# Fitting a minibinder to phage protein p6

The binder covers a surface made mostly of strands on histone-like protein p6 from Bacillus phage PZA. Methionines, valines and a loop proline form a nonpolar patch, accompanied by a lysine, a glutamate, glutamines and backbone groups available for hydrogen bonding.

Target sequence: MAKMMQREITKTTVNVAKMVMVDGEVQVEQLPSETFVGNLSMEQAQWRMKRKYKGEPVQVVSVEPNTEVYELPVEKFLEVATVRVEKEDSEEQVAE

Starting binder, 75 residues: SGFFRIILGFMEGNDLPKKMLIATLKQLERKIKNEKYREEIRKVLERVKKAKDSELHSLQQEAIAVLERVVADEQ

Here is the predicted structure of the unmutated complex.
């Protein structure tokens, strides 16, 4: 009987708009959305989009986090994973 | 309405080029129904038309202040 393990992965889709001029009128143009691994706040998304679209009048309209549970056999995980031996789980044990 | 909130967000987050600021203020003037706020926007628009580039940021901040009131009064 194959043993299974689970992982929760959150991805955040960032919806961005740009202010443009068309025939002397201001319009709001939707830009292609972008998806990032992790749970991004509006503030974090805005900072990333401002850097990407430097100098353009852009604004993040929304961020849409979605969490999915991935399942895989433990055997498959062990085939590709590596053991970290010189540090304990540092992000969990180094928290201040 | 959604339009005013969207424009407010863009203006708070971006320094608009002069041409775009003028176009934005003209559209605000046409869409704002309250005559007091419309007149305030018109006055900012006329100042922007004559402004040096160095004056645009402060004029945009004046427009933001008016638009904040427009949004608040609609709710």

All structures and effects described here are predictions from a structural model, unverified by experiment.

Below, target residues are always introduced by the word "target"; all others belong to the binder. At the start, F10 in helix 1 rests against target A17, K18, M19, V28, P57, V58 and Q59. The G13 backbone and loop residue N14 hydrogen-bond to target K50. N14 also touches target P57 and bonds to the backbone of target V58, while L16 meets target M19.

In helix 2, M20 covers target M19, V20, M21 and P57, and A23 touches target M21. Q27 lies against target E25 and V26, bonding to the latter's backbone, and R30 forms a salt bridge with target E25.

Each mutant is made from, and compared with, the best design so far, called the parent.

## G2E and K19E

Q: Is complex formation with the target favoured or disfavoured by G2E with K19E?

A: Slightly favoured, in the prediction, and both mutations are carried forward. Position 2 in helix 1 has no lasting target contact, and position 19 in helix 2 only grazes target M21, before and after. The binder becomes more negative, but the contacts do not explain the gain.

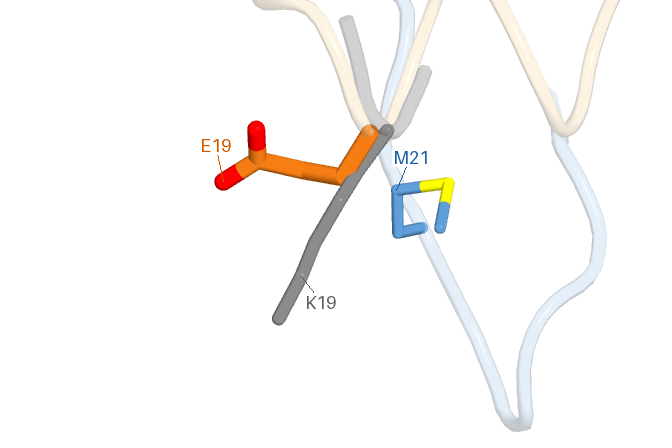
K19E beside target M21, with the old side chain gray, the new one orange and the target residue blue. Only one of the repeated predictions is pictured each time, with dashes for its possible hydrogen bonds; some don't hold up in repeat predictions, and the text doesn't count them.

## E19Y and T24L

Q: Could you tell me whether the E19Y, T24L mutant loses or gains affinity relative to the parent?

A: It loses predicted affinity. Both helix 2 positions go from glancing contact to packing, Y19 against target M21 and L24 against target M19 and V26. However, M20 leaves target V20 and P57, so the added bulk may prop the helix away.

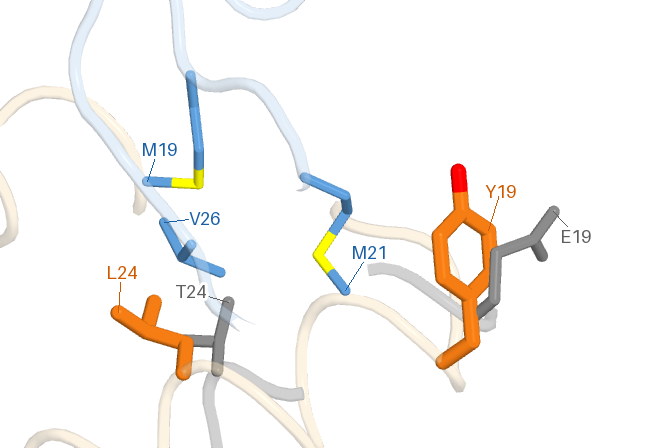
T24L and E19Y with target M19, M21 and V26.

## G9L and N14D

Q: Would the G9L, N14D mutant outcompete the parent for the target?

A: No, it is predicted to lose. L9 leans on target Q59, which glycine only brushed. D14 forms a salt bridge with target K50 and a hydrogen bond to target Q59, but gives up target P57 and the backbone of target V58. G13 also loses its bond. Aspartate lacks asparagine's amide donor, which may matter, although neither mutation is tested alone.

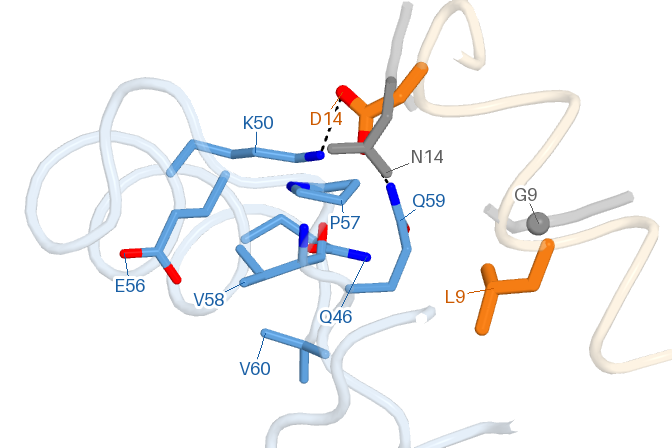
N14D and G9L with target K50, P57, V58 and Q59.

## V44I

Q: Does V44I favour or disfavour complex formation?

A: The model disfavours it. Neither side chain at this helix 3 position holds a target contact, yet F10 loses target P57 and V58, while N14 gains a bond to target Q59. The extra carbon may act indirectly, through the binder's own packing.

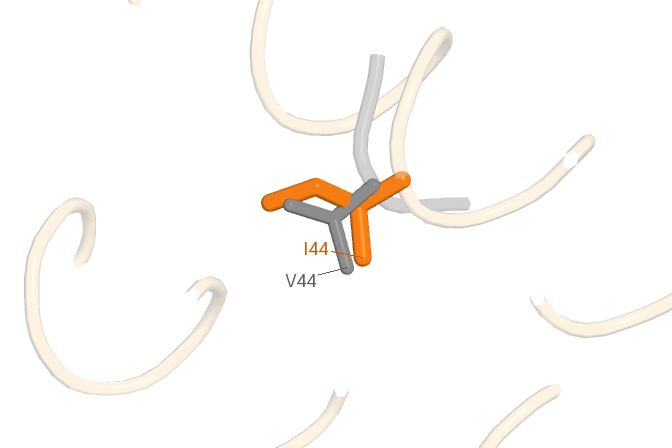
V44I, with no target residue near enough to draw.

## F10I and M20V

Q: Does the F10I, M20V mutant lose or gain affinity?

A: Neither, as predicted, so the parent stays. I10 keeps only target M19 and P57, V20 keeps only target M21, and the bonds to target K50 disappear. New contacts early in helix 1 may compensate: E2 and R5 reach target V61, and F3 meets target V28.

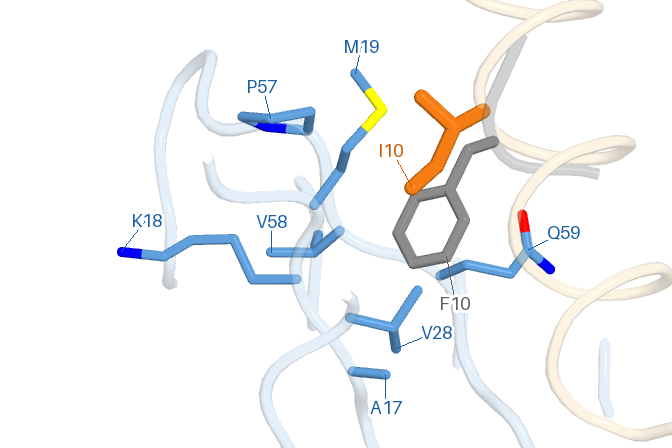
F10I with target M19, V28 and P57.

## F10I and M20Y

Q: Would the F10I, M20Y mutant outcompete the parent?

A: No, it is expected to lose. Y20 preserves methionine's contacts and I7 gains target M19, but I10 again reaches only target M19 and P57. The missing phenyl ring is a plausible cause, though this pair does not isolate it.

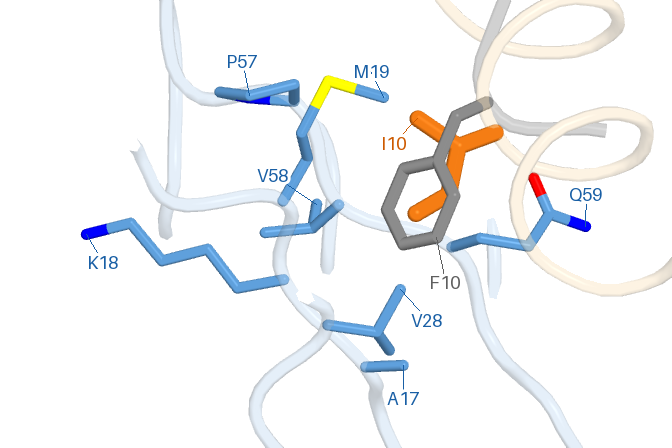
F10I with target A17, M19 and P57.

## E19P

Q: Is complex formation favoured or disfavoured by E19P?

A: Neither; predicted formation is about the same, and the parent stays. Proline skims target M21 as glutamate did, while M20 loses target P57 and A23 loses target M21. Proline is often tolerated near the start of a helix, which may apply here.

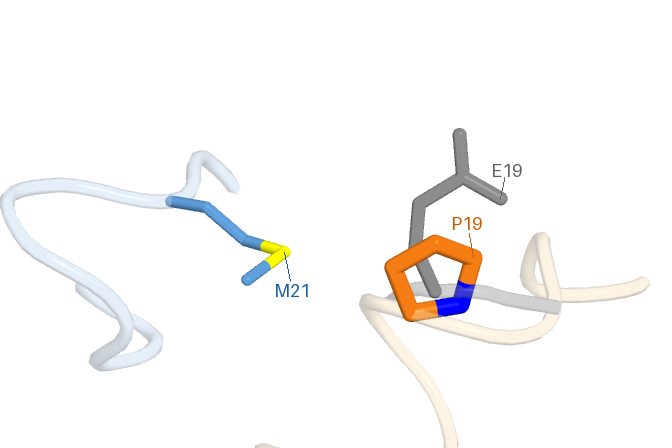
E19P beside target M21.

## M20Y, A23H and Q27E

Q: Could you say whether M20Y, A23H and Q27E together lower or raise affinity?

A: Predicted affinity falls sharply. In the parent, these helix 2 residues cover target M19 to M21, E25, V26 and P57. The mutant cannot be placed reliably, so its contacts are unknown. Histidine might crowd target M21, and glutamate might repel target E25.

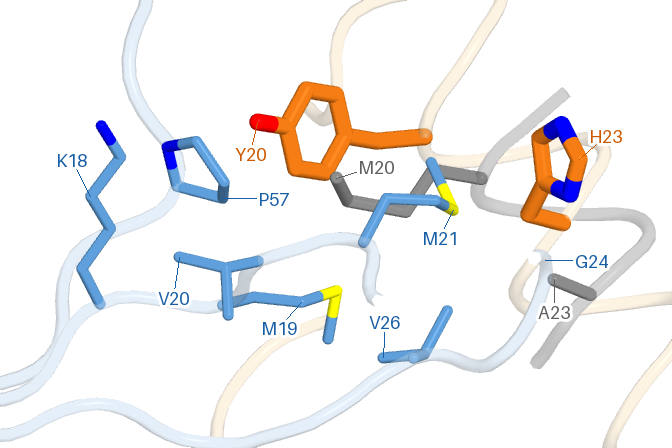
M20Y and A23H with target M19, M21 and V26.

## N14I

Q: Would the N14I mutant beat the parent to the target?

A: No, it is predicted to lose badly, and no trustworthy bound arrangement emerges. Isoleucine's side chain cannot replace asparagine's hydrogen bonds to target K50 and the backbone of target V58. This lone mutation suggests that the loop needs a polar anchor.

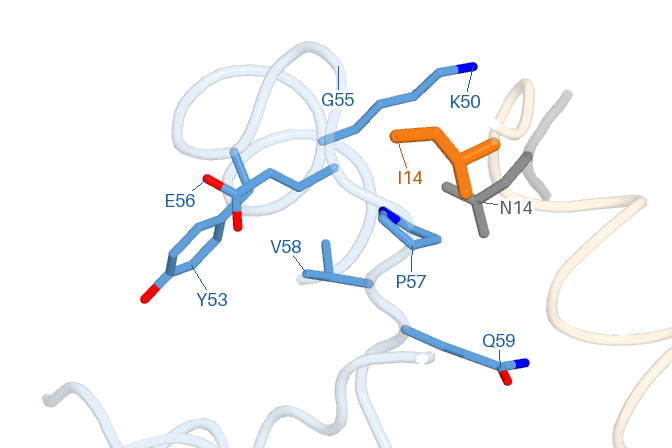
N14I with target K50, P57 and V58.

## T24A

Q: Is complex formation favoured or disfavoured by T24A?

A: Favoured, in the model, and this mutant becomes the parent. Threonine only brushes target M19 and V26, whereas alanine settles against target V26. A smaller side chain may let helix 2 sit more snugly, outweighing the loss of G13's bond to target K50.

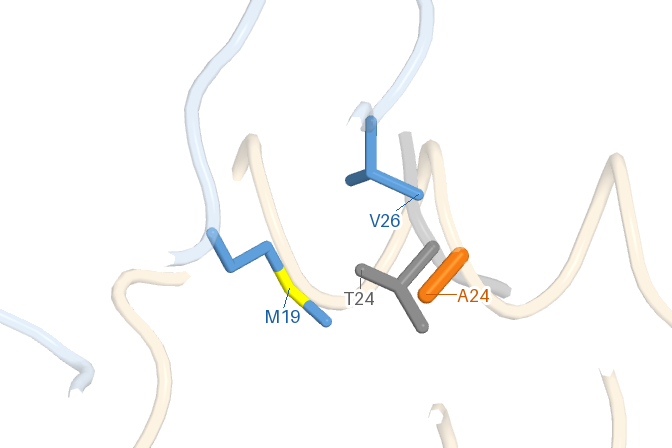
T24A with target M19 and V26.

## I6L and M20L

Q: Does the I6L, M20L mutant lose or gain affinity against the new parent?

A: It loses computed affinity. L6 makes fuller contact with target V28, and G13 regains its bond, but L20 misses target V20 and P57. N14 also loses target K50, and A24 loses target V26. Branched leucine may lack the reach of methionine.

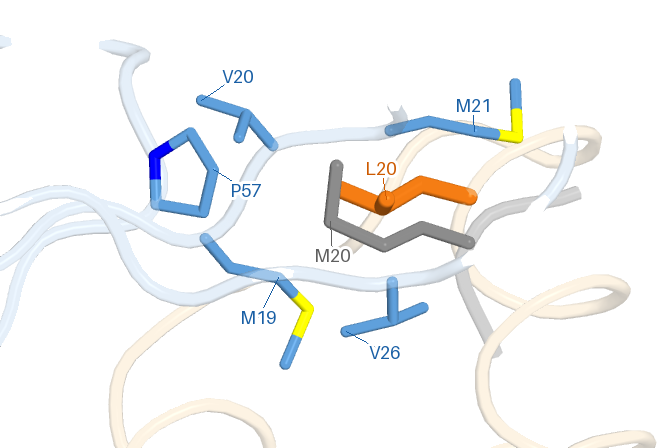
M20L with target M19, V20, M21 and P57.

## F10I

Q: Would a mutant with F10I alone outcompete the parent?

A: No, the prediction has it losing. I10 retains target M19, P57 and Q59 but releases target A17, K18, V28 and V58, and N14 loses its bond to target V58. F3, I6 and I7 pick up nonpolar contacts, apparently too little to replace a broad, flat ring.

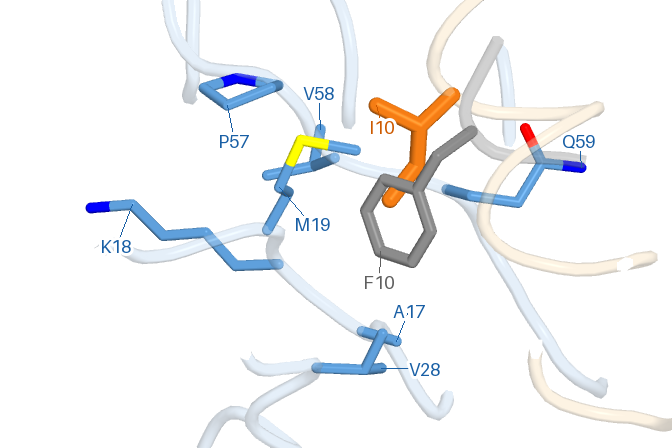
F10I with target A17, K18, V28 and V58.

## F10T, N14W and L16F

Q: Do F10T, N14W and L16F favour or disfavour complex formation?

A: They strongly disfavour it, as modelled. T10 keeps only target M19, P57 and V58. W14 lies on target G55, E56 and P57 without asparagine's hydrogen bonds, while F16 meets target M19 as leucine did. Losing both the ring at 10 and the amide at 14 probably contributes.

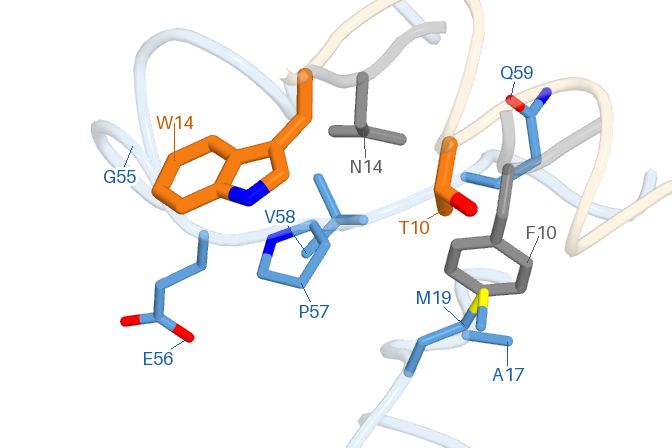
F10T and N14W with target M19, G55, E56 and P57.

## F10W, A23H and A24V

Q: Please tell me, does the F10W, A23H, A24V mutant lose or gain affinity?

A: It loses a great deal of predicted affinity, and its placement is too uncertain to read. All three side chains grow where the parent already packs: F10 across the strands, A23 on target M21 and E25, and A24 on target V26. Crowding is plausible, but no single mutation can be blamed.

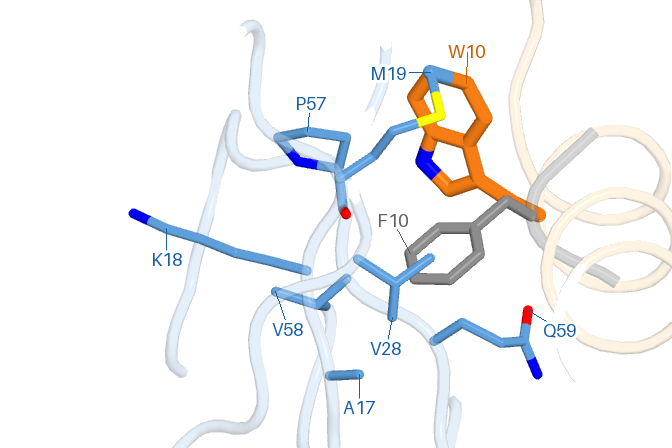
F10W with target M19, V28 and P57.

## G9F, M20Y and E40Q

Q: Would the G9F, M20Y, E40Q mutant outcompete the parent?

A: Yes, it is predicted to, and all three mutations are kept. Where glycine merely brushed target Q59, F9 packs against it and adds a backbone hydrogen bond. Y20 covers the same residues as methionine, and position 40 in helix 3 still has no stable contact. G13 regains target K50, while A24 loses target V26. The contacts point to F9, but no mutant isolates it.

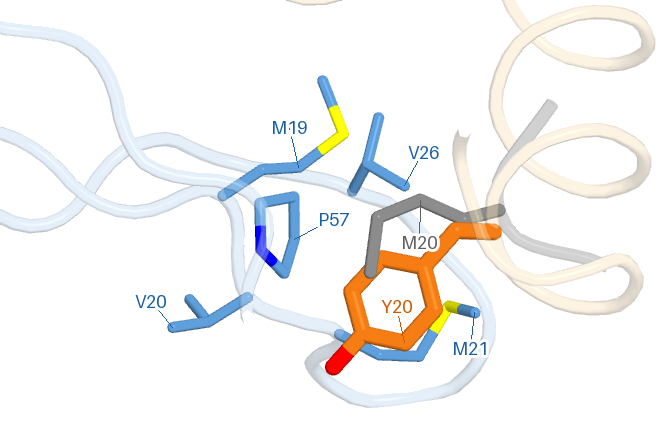
M20Y with target M19, V20, M21 and P57.

## E12M

Q: Is complex formation favoured or disfavoured by E12M?

A: Strongly disfavoured, in the prediction. E12 in helix 1 has no regular partner, whereas M12 packs against target Q59 and makes a backbone bond to it. The binder shifts: F9 loses its bond to target Q59, and F10 leaves target A17 and K18. A new nonpolar side chain may draw the helix into a poorer position.

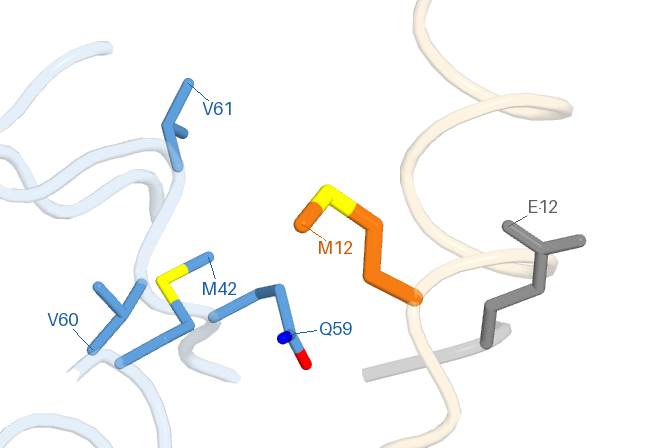
E12M with target M42, Q59, V60 and V61, the old binder laid onto the new pose.

## G13I

Q: Could you tell me whether G13I lowers or raises affinity?

A: It greatly lowers predicted affinity. I13 touches target Q59, but both it and N14 lack the parent's bonds to target K50, and F9 loses its bond to target Q59. Having no side chain probably lets glycine bring the end of helix 1 close to the target.

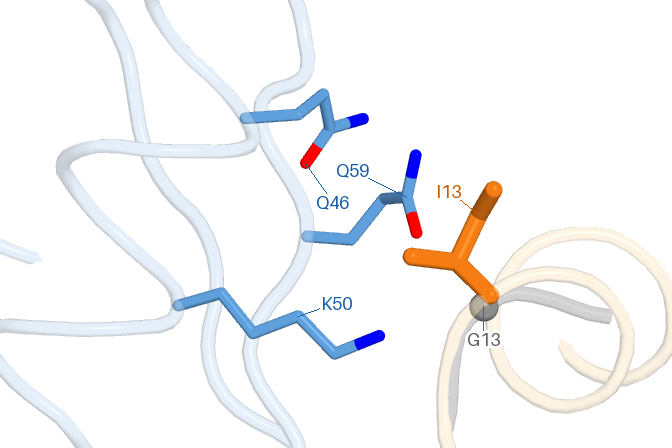
G13I with target Q46, K50 and Q59.

## I6W, F10I and N14I

Q: Would the I6W, F10I, N14I mutant outcompete the parent?

A: No, it is expected to lose by a wide margin. W6 spreads over target A17, V28, Q30 and V61, where isoleucine only grazed target V28. But I10 keeps just target A17, M19 and V28, I14 keeps just target P57, and the hydrogen bonds from positions 9, 13 and 14 vanish. Extra nonpolar contact seems unable to make up for these losses.

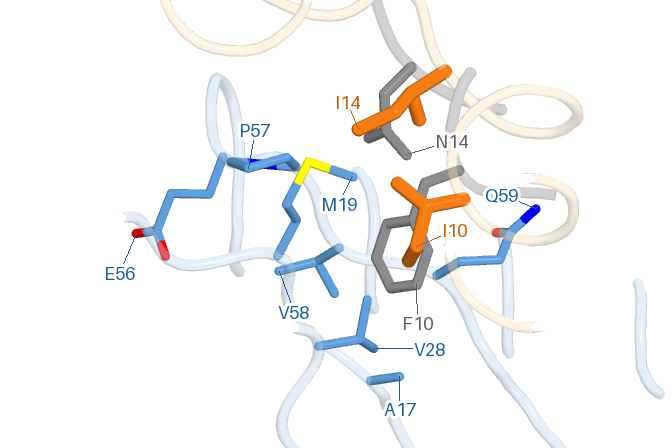
F10I and N14I with target A17, M19, V28 and P57.

## The resulting design

The best design carries G2E, G9F, K19E, M20Y, T24A and E40Q. It is predicted to bind far better than the start, with a confidently modelled interface.

Final sequence: SEFFRIILFFMEGNDLPKEYLIAALKQLERKIKNEKYREQIRKVLERVKKAKDSELHSLQQEAIAVLERVVADEQ

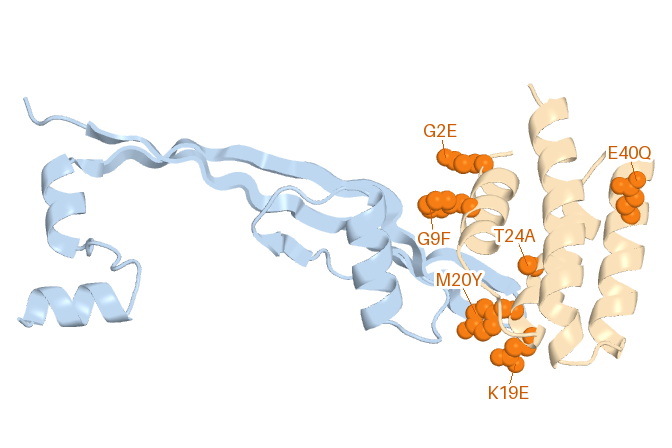
The whole final complex, with the target pale blue, the binder pale orange and side chains that differ from the start as orange spheres.

## What this target wants from a binder

The predictions favour a broad nonpolar centre with hydrogen bonds beside it. Phenylalanine at 10 spans the strands around target M19 and V58. Glycine at 13 and asparagine at 14 engage target K50, and the asparagine also holds the backbone of target V58. Phenylalanine at 9 fits against target Q59, although its benefit is seen only in combination.

On helix 2, the predictions favour methionine or tyrosine at 20, long enough to reach target V20 and P57, and alanine at 24. The best design also retains L16 on target M19, a small A23 on target M21, and Q27 and R30 as polar partners for the target V26 backbone and target E25.

The predictions argue against bulk at 13, 23 or 24, replacing the amide at 14 or the phenyl ring at 10, and methionine at 12, though the evidence on 23 and on enlarging 24 comes from combined mutations. On this surface, a new contact seldom helps in the model if it displaces F10 or N14.